A nanobody against a Mucorineae ubiquitin-like domain-containing protein

The nanobody covers a patch where an exposed strand edge runs beside a helix on its target, a ubiquitin-like domain-containing protein from Mucorineae. Hydrophobic side chains lie between strand and helix, bordered by polar and charged ones.

Target sequence: MISFEVKWGTKKFDIELTQEAFDTMTVSDLKSKCQQLTEVEPQFMKLIVKGAILKEDTQLIKDTKIGQGSKIMLMGGSKTHISVAKTPPKADAPIATRLQWTRNLRESVLRPDIKRYEKQVNEHLAQASPELKQTNQLINYGNYMHEKLMHILQQLDTMPEVNDKERIERKANVKDTEALLDVIEGIKAKLINITK

Starting nanobody: QVQLQESGGGLVQPGGSLRLSCAASGFTFSESWMSWVRQAPGEGREWVSSIEPDGGVKFYAKSVKGRFTIARDNVKNTLYLLMDSLKSDDTAVYYCAKNSYEGGPRFDSWGQGTQVTVSS

A model of the two together, with the target as the first chain:
Amino acid sequence: MISFEVKWGTKKFDIELTQEAFDTMTVSDLKSKCQQLTEVEPQFMKLIVKGAILKEDTQLIKDTKIGQGSKIMLMGGSKTHISVAKTPPKADAPIATRLQWTRNLRESVLRPDIKRYEKQVNEHLAQASPELKQTNQLINYGNYMHEKLMHILQQLDTMPEVNDKERIERKANVKDTEALLDVIEGIKAKLINITK
Amino acid sequence: QVQLQESGGGLVQPGGSLRLSCAASGFTFSESWMSWVRQAPGEGREWVSSIEPDGGVKFYAKSVKGRFTIARDNVKNTLYLLMDSLKSDDTAVYYCAKNSYEGGPRFDSWGQGTQVTVSS
Repeated sequence: MISFEVKWGTKKFDIELTQEAFDTMTVSDLKSKCQQLTEVEPQFMKLIVKGAILKEDTQLIKDTKIGQGSKIMLMGGSKTHISVAKTPPKADAPIATRLQWTRNLRESVLRPDIKRYEKQVNEHLAQASPELKQTNQLINYGNYMHEKLMHILQQLDTMPEVNDKERIERKANVKDTEALLDVIEGIKAKLINITK
Repeated sequence: QVQLQESGGGLVQPGGSLRLSCAASGFTFSESWMSWVRQAPGEGREWVSSIEPDGGVKFYAKSVKGRFTIARDNVKNTLYLLMDSLKSDDTAVYYCAKNSYEGGPRFDSWGQGTQVTVSS
């Protein structure tokens, strides 16, 4: 077992790996793992070991200064300073970039919007006599959200052959997007029911 | 649809051990990052540990490193937390959580929690 510490601002994490995982992990792989615990995108992430930035993403971490008991400083901008582009990346952009765009749009924009929408719908349905005009406006907003989620599925469907790690990520993106579609359709069904 | 159910909590003396389990259903467990999060009385939720889908990478909070071990069984769709050398500061409700795909301390789903009490 190999264990080392990552510091991100005031937060500290310990990473534990088998010797086999440590021997085969690249700097790029480590950045992707750290993205799971931070809000820093890999392309903006800097890993610093013994005062030096790890510059080569394809380098194995065993060939760096990282080892048992190492302390790694993680630097990078907060996700709150990264706007989600309105248009998808170009078709020839790296698959990881395209996958990240779909994930950011869904998780940073659509999921919070869906939570607000659900609250608004529940408040509307709690009224003694919900107005039909507002009911129809809420249904239309649900249709808009559905269309945005379908756009994410279309982007995922157009991605070409991917490696095993990217295949797993694409599958997770599809499943999470489909789950949100189910949520939207359930909310819309409640609204439609009261228009009858 | 996501269901997470914790078990294995209880009353234990300082220095004691417990094994928590979390049965998962309603999602592809083997493709998800999973976490343990705890909440002490009157405090906010504190992240404890995370494990990647294949179990090759584990993350630990500084406060539990070397005492707690996270593990998963992708055949049984079960997440574990092995807690050794328990201290009174470990007293909390422990939640099994499914990580958001976007990473960070954000979680899509939570279990009901299991109480761990460490007292002399």

Numbering is sequential along each chain, without an antibody scheme, and all mutations are in the binder. Every structure and outcome here is computed, with predicted interface scores standing in for measured affinities. Each design is built on the incumbent, the best so far, and compared with it.

How does Glu31Asn+Trp33Phe compare with the start? It is inferior by the score. Binder Glu31 has no stable contact, while Trp33 rests against target Lys33 and Gln36. The variant cannot be placed reliably. A smaller ring may cover the helix less well, but neither mutation is isolated.

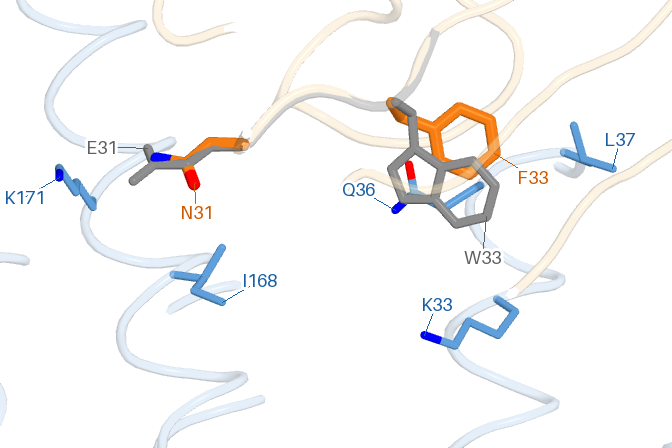
Glu31Asn+Trp33Phe on the earlier pose near target Lys33 and Gln36, with old side chains gray, new ones orange and target residues blue. Only one of the repeated predictions is pictured each time, with dashes for its possible hydrogen bonds; the text goes by what most predictions agree on, which may be fewer bonds.

What does Glu102Ala do? The score is essentially unchanged, and the start remains the incumbent. The salt bridge from binder Glu102 to target Lys79 disappears, but so does the close approach of binder Arg106 to that lysine. Lost attraction and relieved repulsion may cancel.

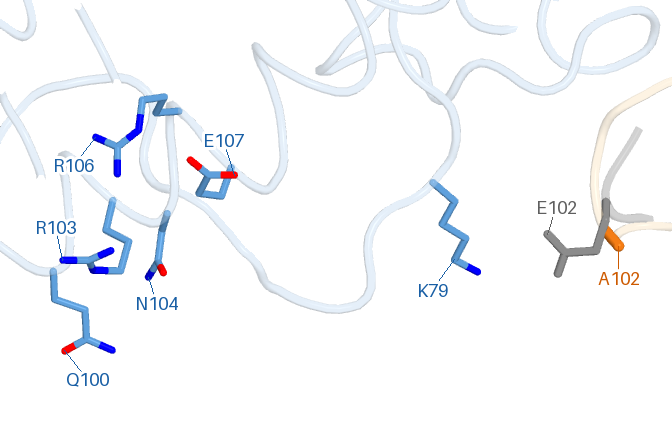
Glu102Ala near target Lys79, Gln100 and Arg103.

What follows from Phe59Glu? It brings a large predicted loss. Binder Phe59 sits against target Ile15, Lys33 and Leu37, and with glutamate no dependable binding mode emerges. Burying a charge in this largely hydrophobic spot is probably costly.

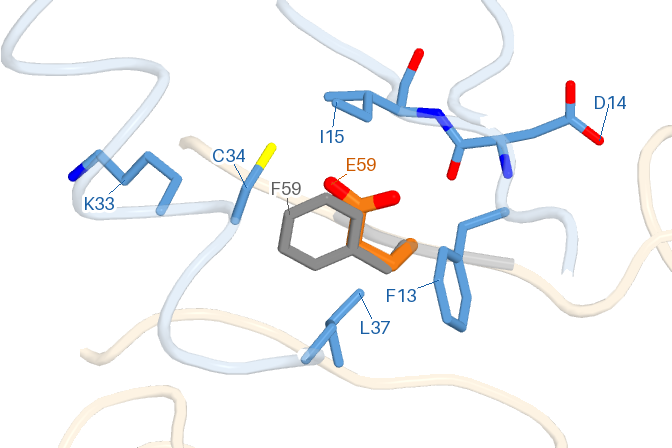
Phe59Glu on the earlier pose, beside target Ile15, Lys33 and Leu37.

How does Trp33Leu+Arg106Trp fare? The pair is expected to reduce affinity sharply. It removes both the ring lying on target Lys33 and Gln36 and the arginine paired with target Glu39, leaving the pose uncertain. Either mutation could be responsible.

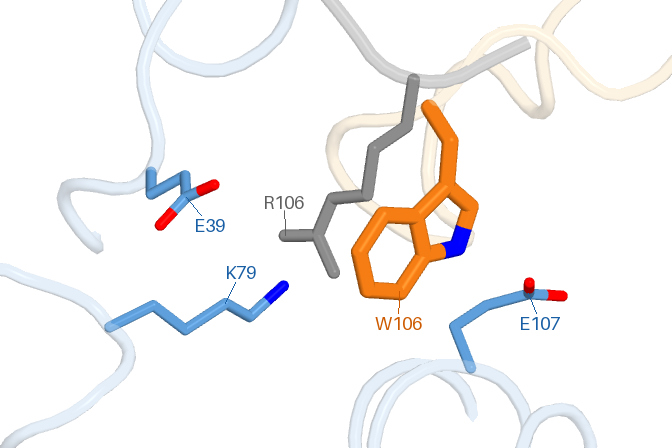
Arg106Trp on the earlier pose, near target Glu39 and Lys79.

What is the effect of Val57Tyr? It is predicted to diminish binding greatly. Binder Val57 nestles against target Leu17 and Lys33, whereas the variant has no trustworthy placement. A space that suits valine may be too tight for tyrosine.

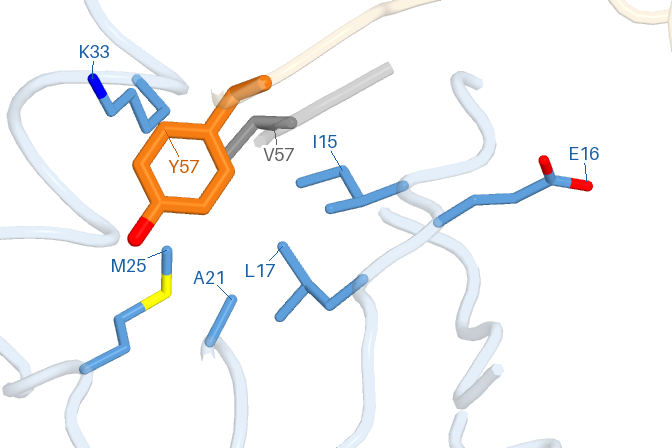
Val57Tyr beside target Leu17 and Lys33.

Where does Lys58Asn+Gly104Tyr rank? It is far inferior by the score. Binder Lys58 makes a backbone hydrogen bond with target Glu16, and Gly104 skims target Gln35 through Thr38. The new contacts cannot be assigned. Tyrosine may crowd the end of the helix, though the asparagine could also contribute.

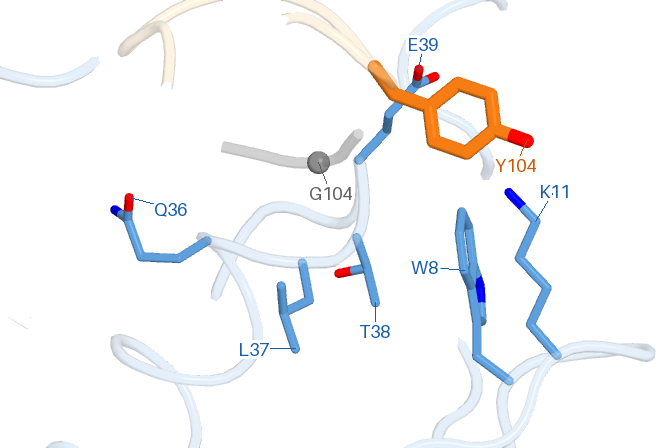
Gly104Tyr on the earlier pose, beside target Gln36, Leu37 and Thr38.

And Lys58Arg? It scores about level and is not kept. Arginine preserves the backbone bond with target Glu16 and adds a salt bridge to it, while binder Arg106 is no longer close to target Lys79. An exposed ion pair may earn little because water competes for both charges.

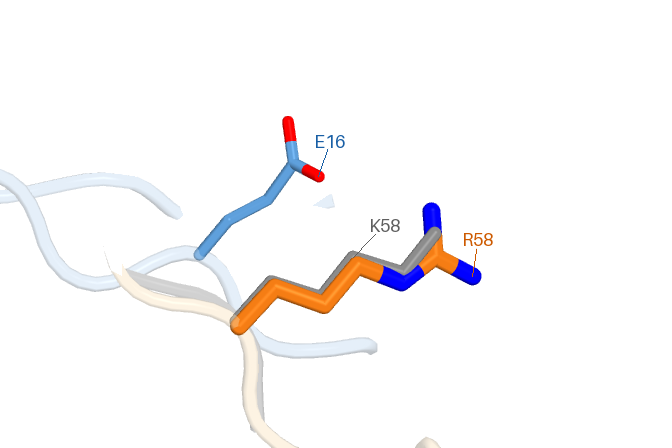
Lys58Arg beside target Glu16.

What comes of Tyr101Pro? This is a predicted gain, and the design becomes the incumbent. Neither residue touches the target consistently, so contacts do not explain the result. Proline restricts the backbone and might hold the binder's CDR3 loop in a useful shape.

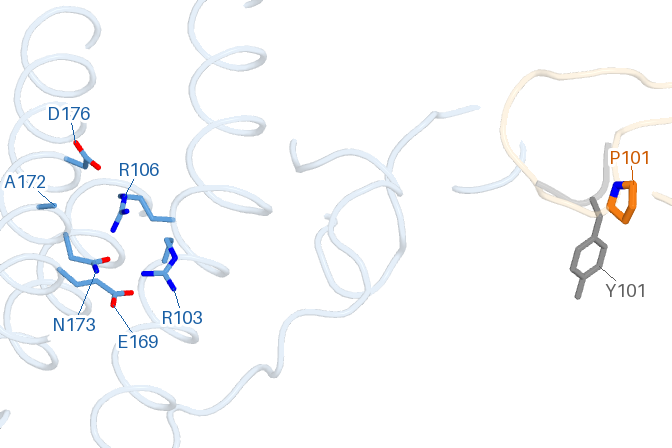
Tyr101Pro near target Arg103, Glu169 and Asn173.

How does Pro105Leu compare? It is expected to enhance affinity and is carried forward with Pro101. Binder Pro105 leans on target Leu37 and Thr38. Leucine lies against target Gln36 and Leu37 and forms a backbone hydrogen bond with Gln36. Proline lacks an amide hydrogen, so supplying one may explain the gain, even though binder Phe59 loses contact with target Phe13.

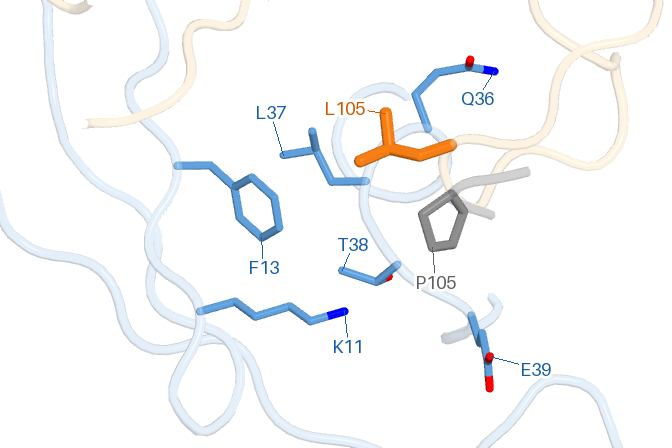
Pro105Leu beside target Gln36, Leu37 and Thr38.

What happens with Arg106Asp? A large predicted loss results. In the incumbent, binder Arg106 only grazes target Glu39. Aspartate holds no lasting contact, although binder Phe59 regains target Phe13. These small shifts hardly account for the drop, but repulsion from target Glu39 could act at a distance.

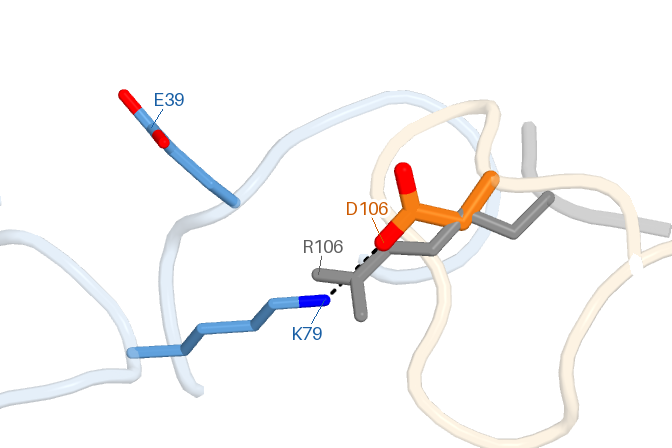
Arg106Asp near target Glu39 and Lys79.

Where does Gly103Gln stand? By the score it is inferior. Glycine brushes target Gln35 and Gln36, and glutamine settles against Gln35, but binder Asn99 loses its hydrogen bond to target Gln36. The added side chain may buy local contact by distorting the loop.

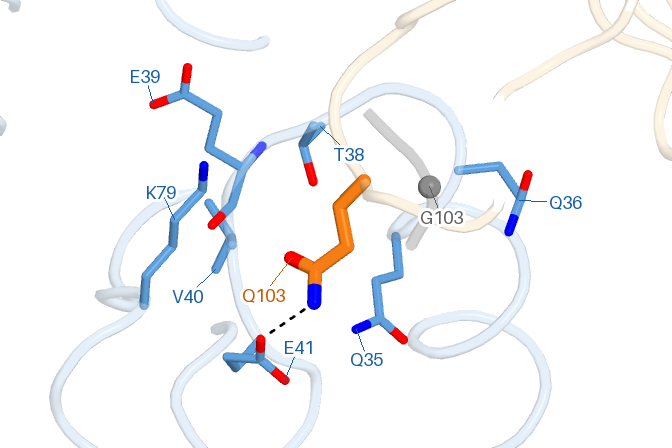
Gly103Gln beside target Gln35 and Gln36.

What about Lys58Asp? Affinity is expected to fall steeply. Lysine bonds through its backbone to target Glu16, while the aspartate variant finds no convincing pose. Since arginine is tolerated here, repulsion between aspartate and that glutamate is a plausible cause. Aspartate is also poorly suited to strands.

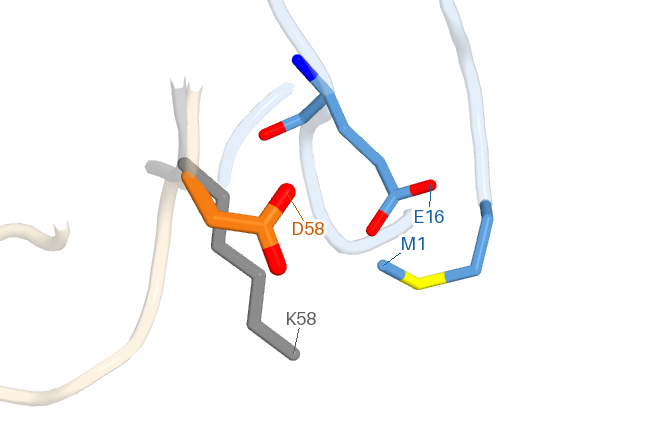
Lys58Asp on the earlier pose, near target Met1 and Glu16.

How does Trp33Gln perform? It is predicted to diminish binding. Tryptophan's packing against target Lys33 and Gln36 shrinks to a glancing touch on Gln36. Binder Val57 also loses target Lys33, and binder Asn99 loses its bond to target Gln36. The broad ring seems to support its neighbors, consistent with the paired designs carrying phenylalanine or leucine here.

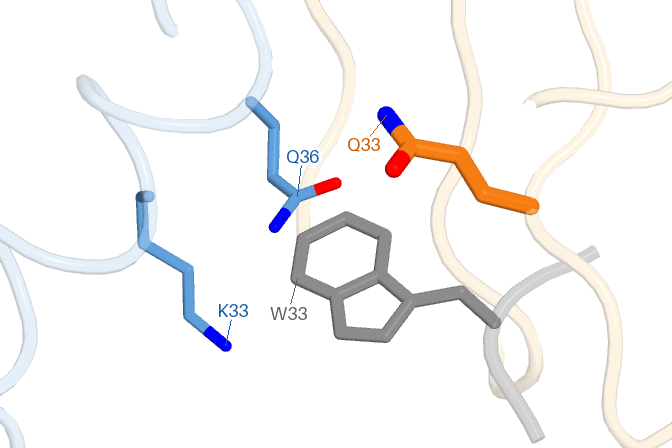
Trp33Gln beside target Lys33 and Gln36.

What does Gly103Arg+Gly104Pro yield? The predicted loss is large. Binder Arg103 trades glycine's light contact with the helix for a position near the similarly charged target Lys79. Binder Pro104 presses against target Gln35 and Gln36 but lacks glycine's backbone hydrogen bonds to them, and binder Asn99 no longer bonds to target Gln36. Both repulsion and lost bonds may matter, in unknown shares.

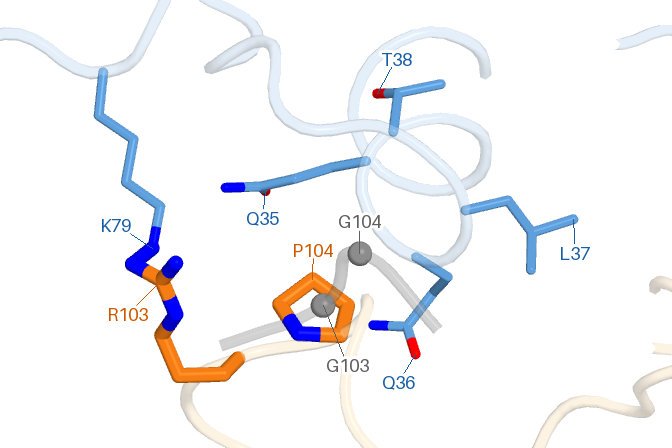
Gly103Arg+Gly104Pro near target Gln35, Gln36 and Lys79.

How does Phe59Leu rank? It is inferior to the incumbent by the score. Leucine retains target Ile15 and Leu37 but no longer reaches target Lys33. Hydrophobic character appears to preserve the pose, which glutamate does not, while the larger ring probably fills the site better.

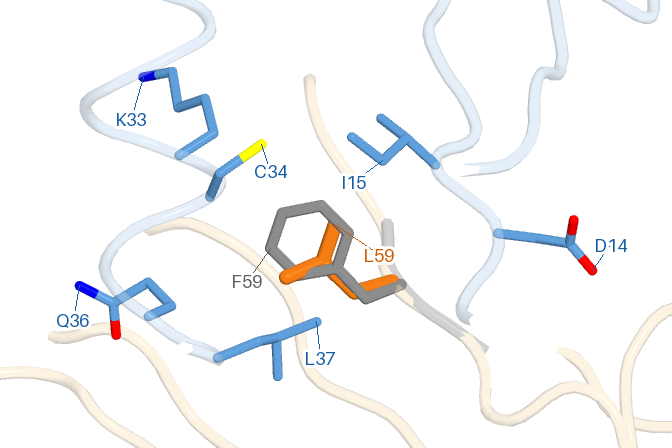
Phe59Leu beside target Ile15, Lys33 and Leu37.

And Phe59Asn? This mutation is expected to reduce affinity greatly. The ring that meets target Ile15, Lys33 and Leu37 is gone, and the complex cannot be modelled with confidence. Asparagine is neutral, which suggests that this site disfavors polar side chains even without a charge.

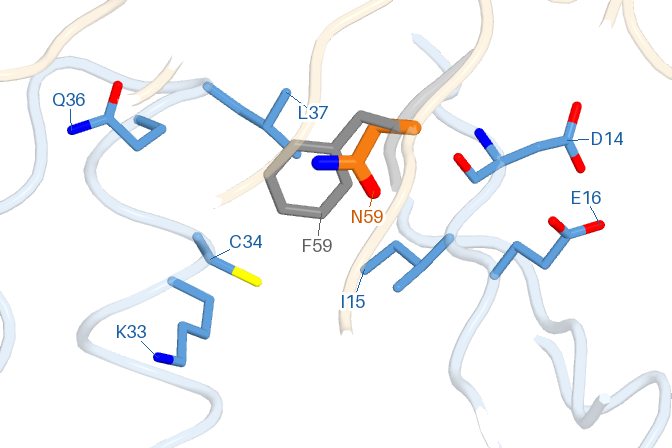
Phe59Asn on the earlier pose, beside target Ile15, Lys33 and Leu37.

What results from Glu52Thr+Gly56Arg? The pair is predicted to boost binding greatly, giving a new incumbent. At binder position 52, a salt bridge to target Lys33 gives way to threonine packing against that lysine. At position 56, a backbone bond to target Thr18 gives way to light contact with target Glu16, Leu17, Thr18 and Ala21. Elsewhere, binder Phe59 gains target Phe13, and binder Ser100 gains a backbone hydrogen bond to target Gln36. The whole interface may seat better, but neither mutation can be credited alone.

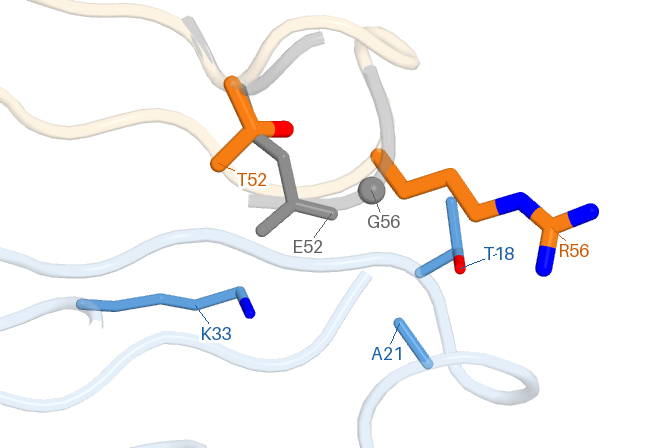
Glu52Thr+Gly56Arg near target Thr18, Ala21 and Lys33.

How does Asn99Tyr fare? It is far inferior by the score. Binder Asn99 hydrogen-bonds to target Gln36, and with tyrosine the placement becomes unreliable. The bulky ring probably cannot reproduce that bond in the same space.

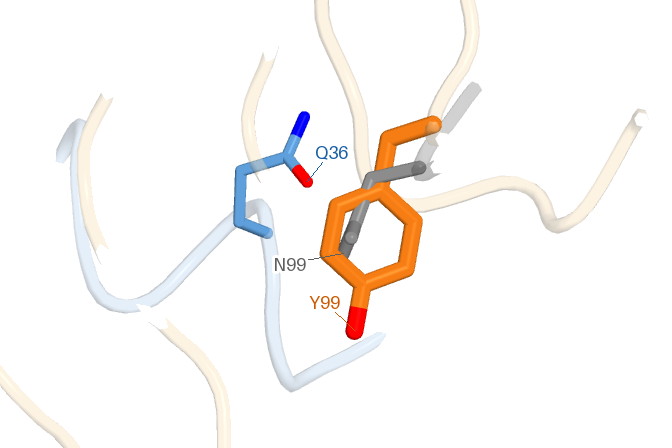
Asn99Tyr on the earlier pose, beside target Gln36.

The best design overall carries Glu52Thr+Gly56Arg+Tyr101Pro+Pro105Leu. It is far superior to the start by the score, and its interface is predicted with confidence.

Final nanobody: QVQLQESGGGLVQPGGSLRLSCAASGFTFSESWMSWVRQAPGEGREWVSSITPDGRVKFYAKSVKGRFTIARDNVKNTLYLLMDSLKSDDTAVYYCAKNSPEGGLRFDSWGQGTQVTVSS

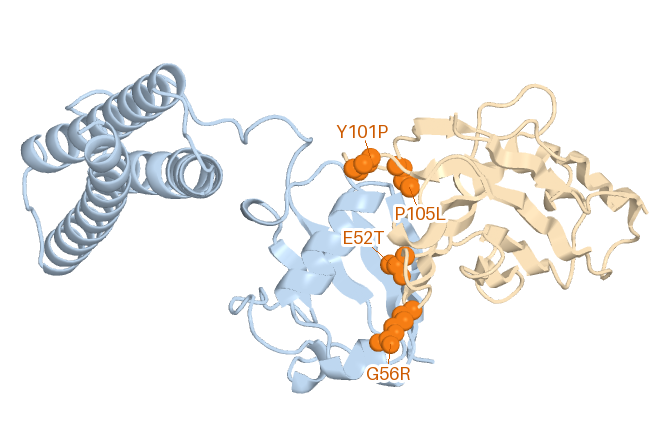
The final complex, with the target pale blue, the binder pale orange and side chains that differ from the start as orange spheres.

The predictions favor a binder that covers the surface between strand and helix with well-fitted, largely hydrophobic side chains. Binder Phe59 lies on target Phe13, Ile15 and Leu37, with binder Trp47 alongside, and binder Trp33 covers target Lys33 and Gln36. Compact Val57 and Thr52 also meet target Lys33, though the threonine is assessed only together with Arg56.

They also favor hydrogen bonds on both flanks. Binder Lys58 and Tyr60 pair with the backbone of target Glu16 and Asp14, and either lysine or arginine suits position 58. The unvaried binder Lys62 forms salt bridges with target Glu5 and Asp14. At the helix end, binder Asn99, Ser100, Gly104 and Leu105 converge on target Gln36, with proline preferred at binder position 101 and glycine at 103.

The changes to avoid in the binder, by these predictions, are polar residues at 59, smaller side chains at 33 or 59, tyrosine's bulk at 57 or 99, aspartate at 58 or 106, and replacement of the CDR3 glycines. Adding or removing an exposed salt bridge can leave the score unchanged, so packing and backbone fit appear to be the better guides.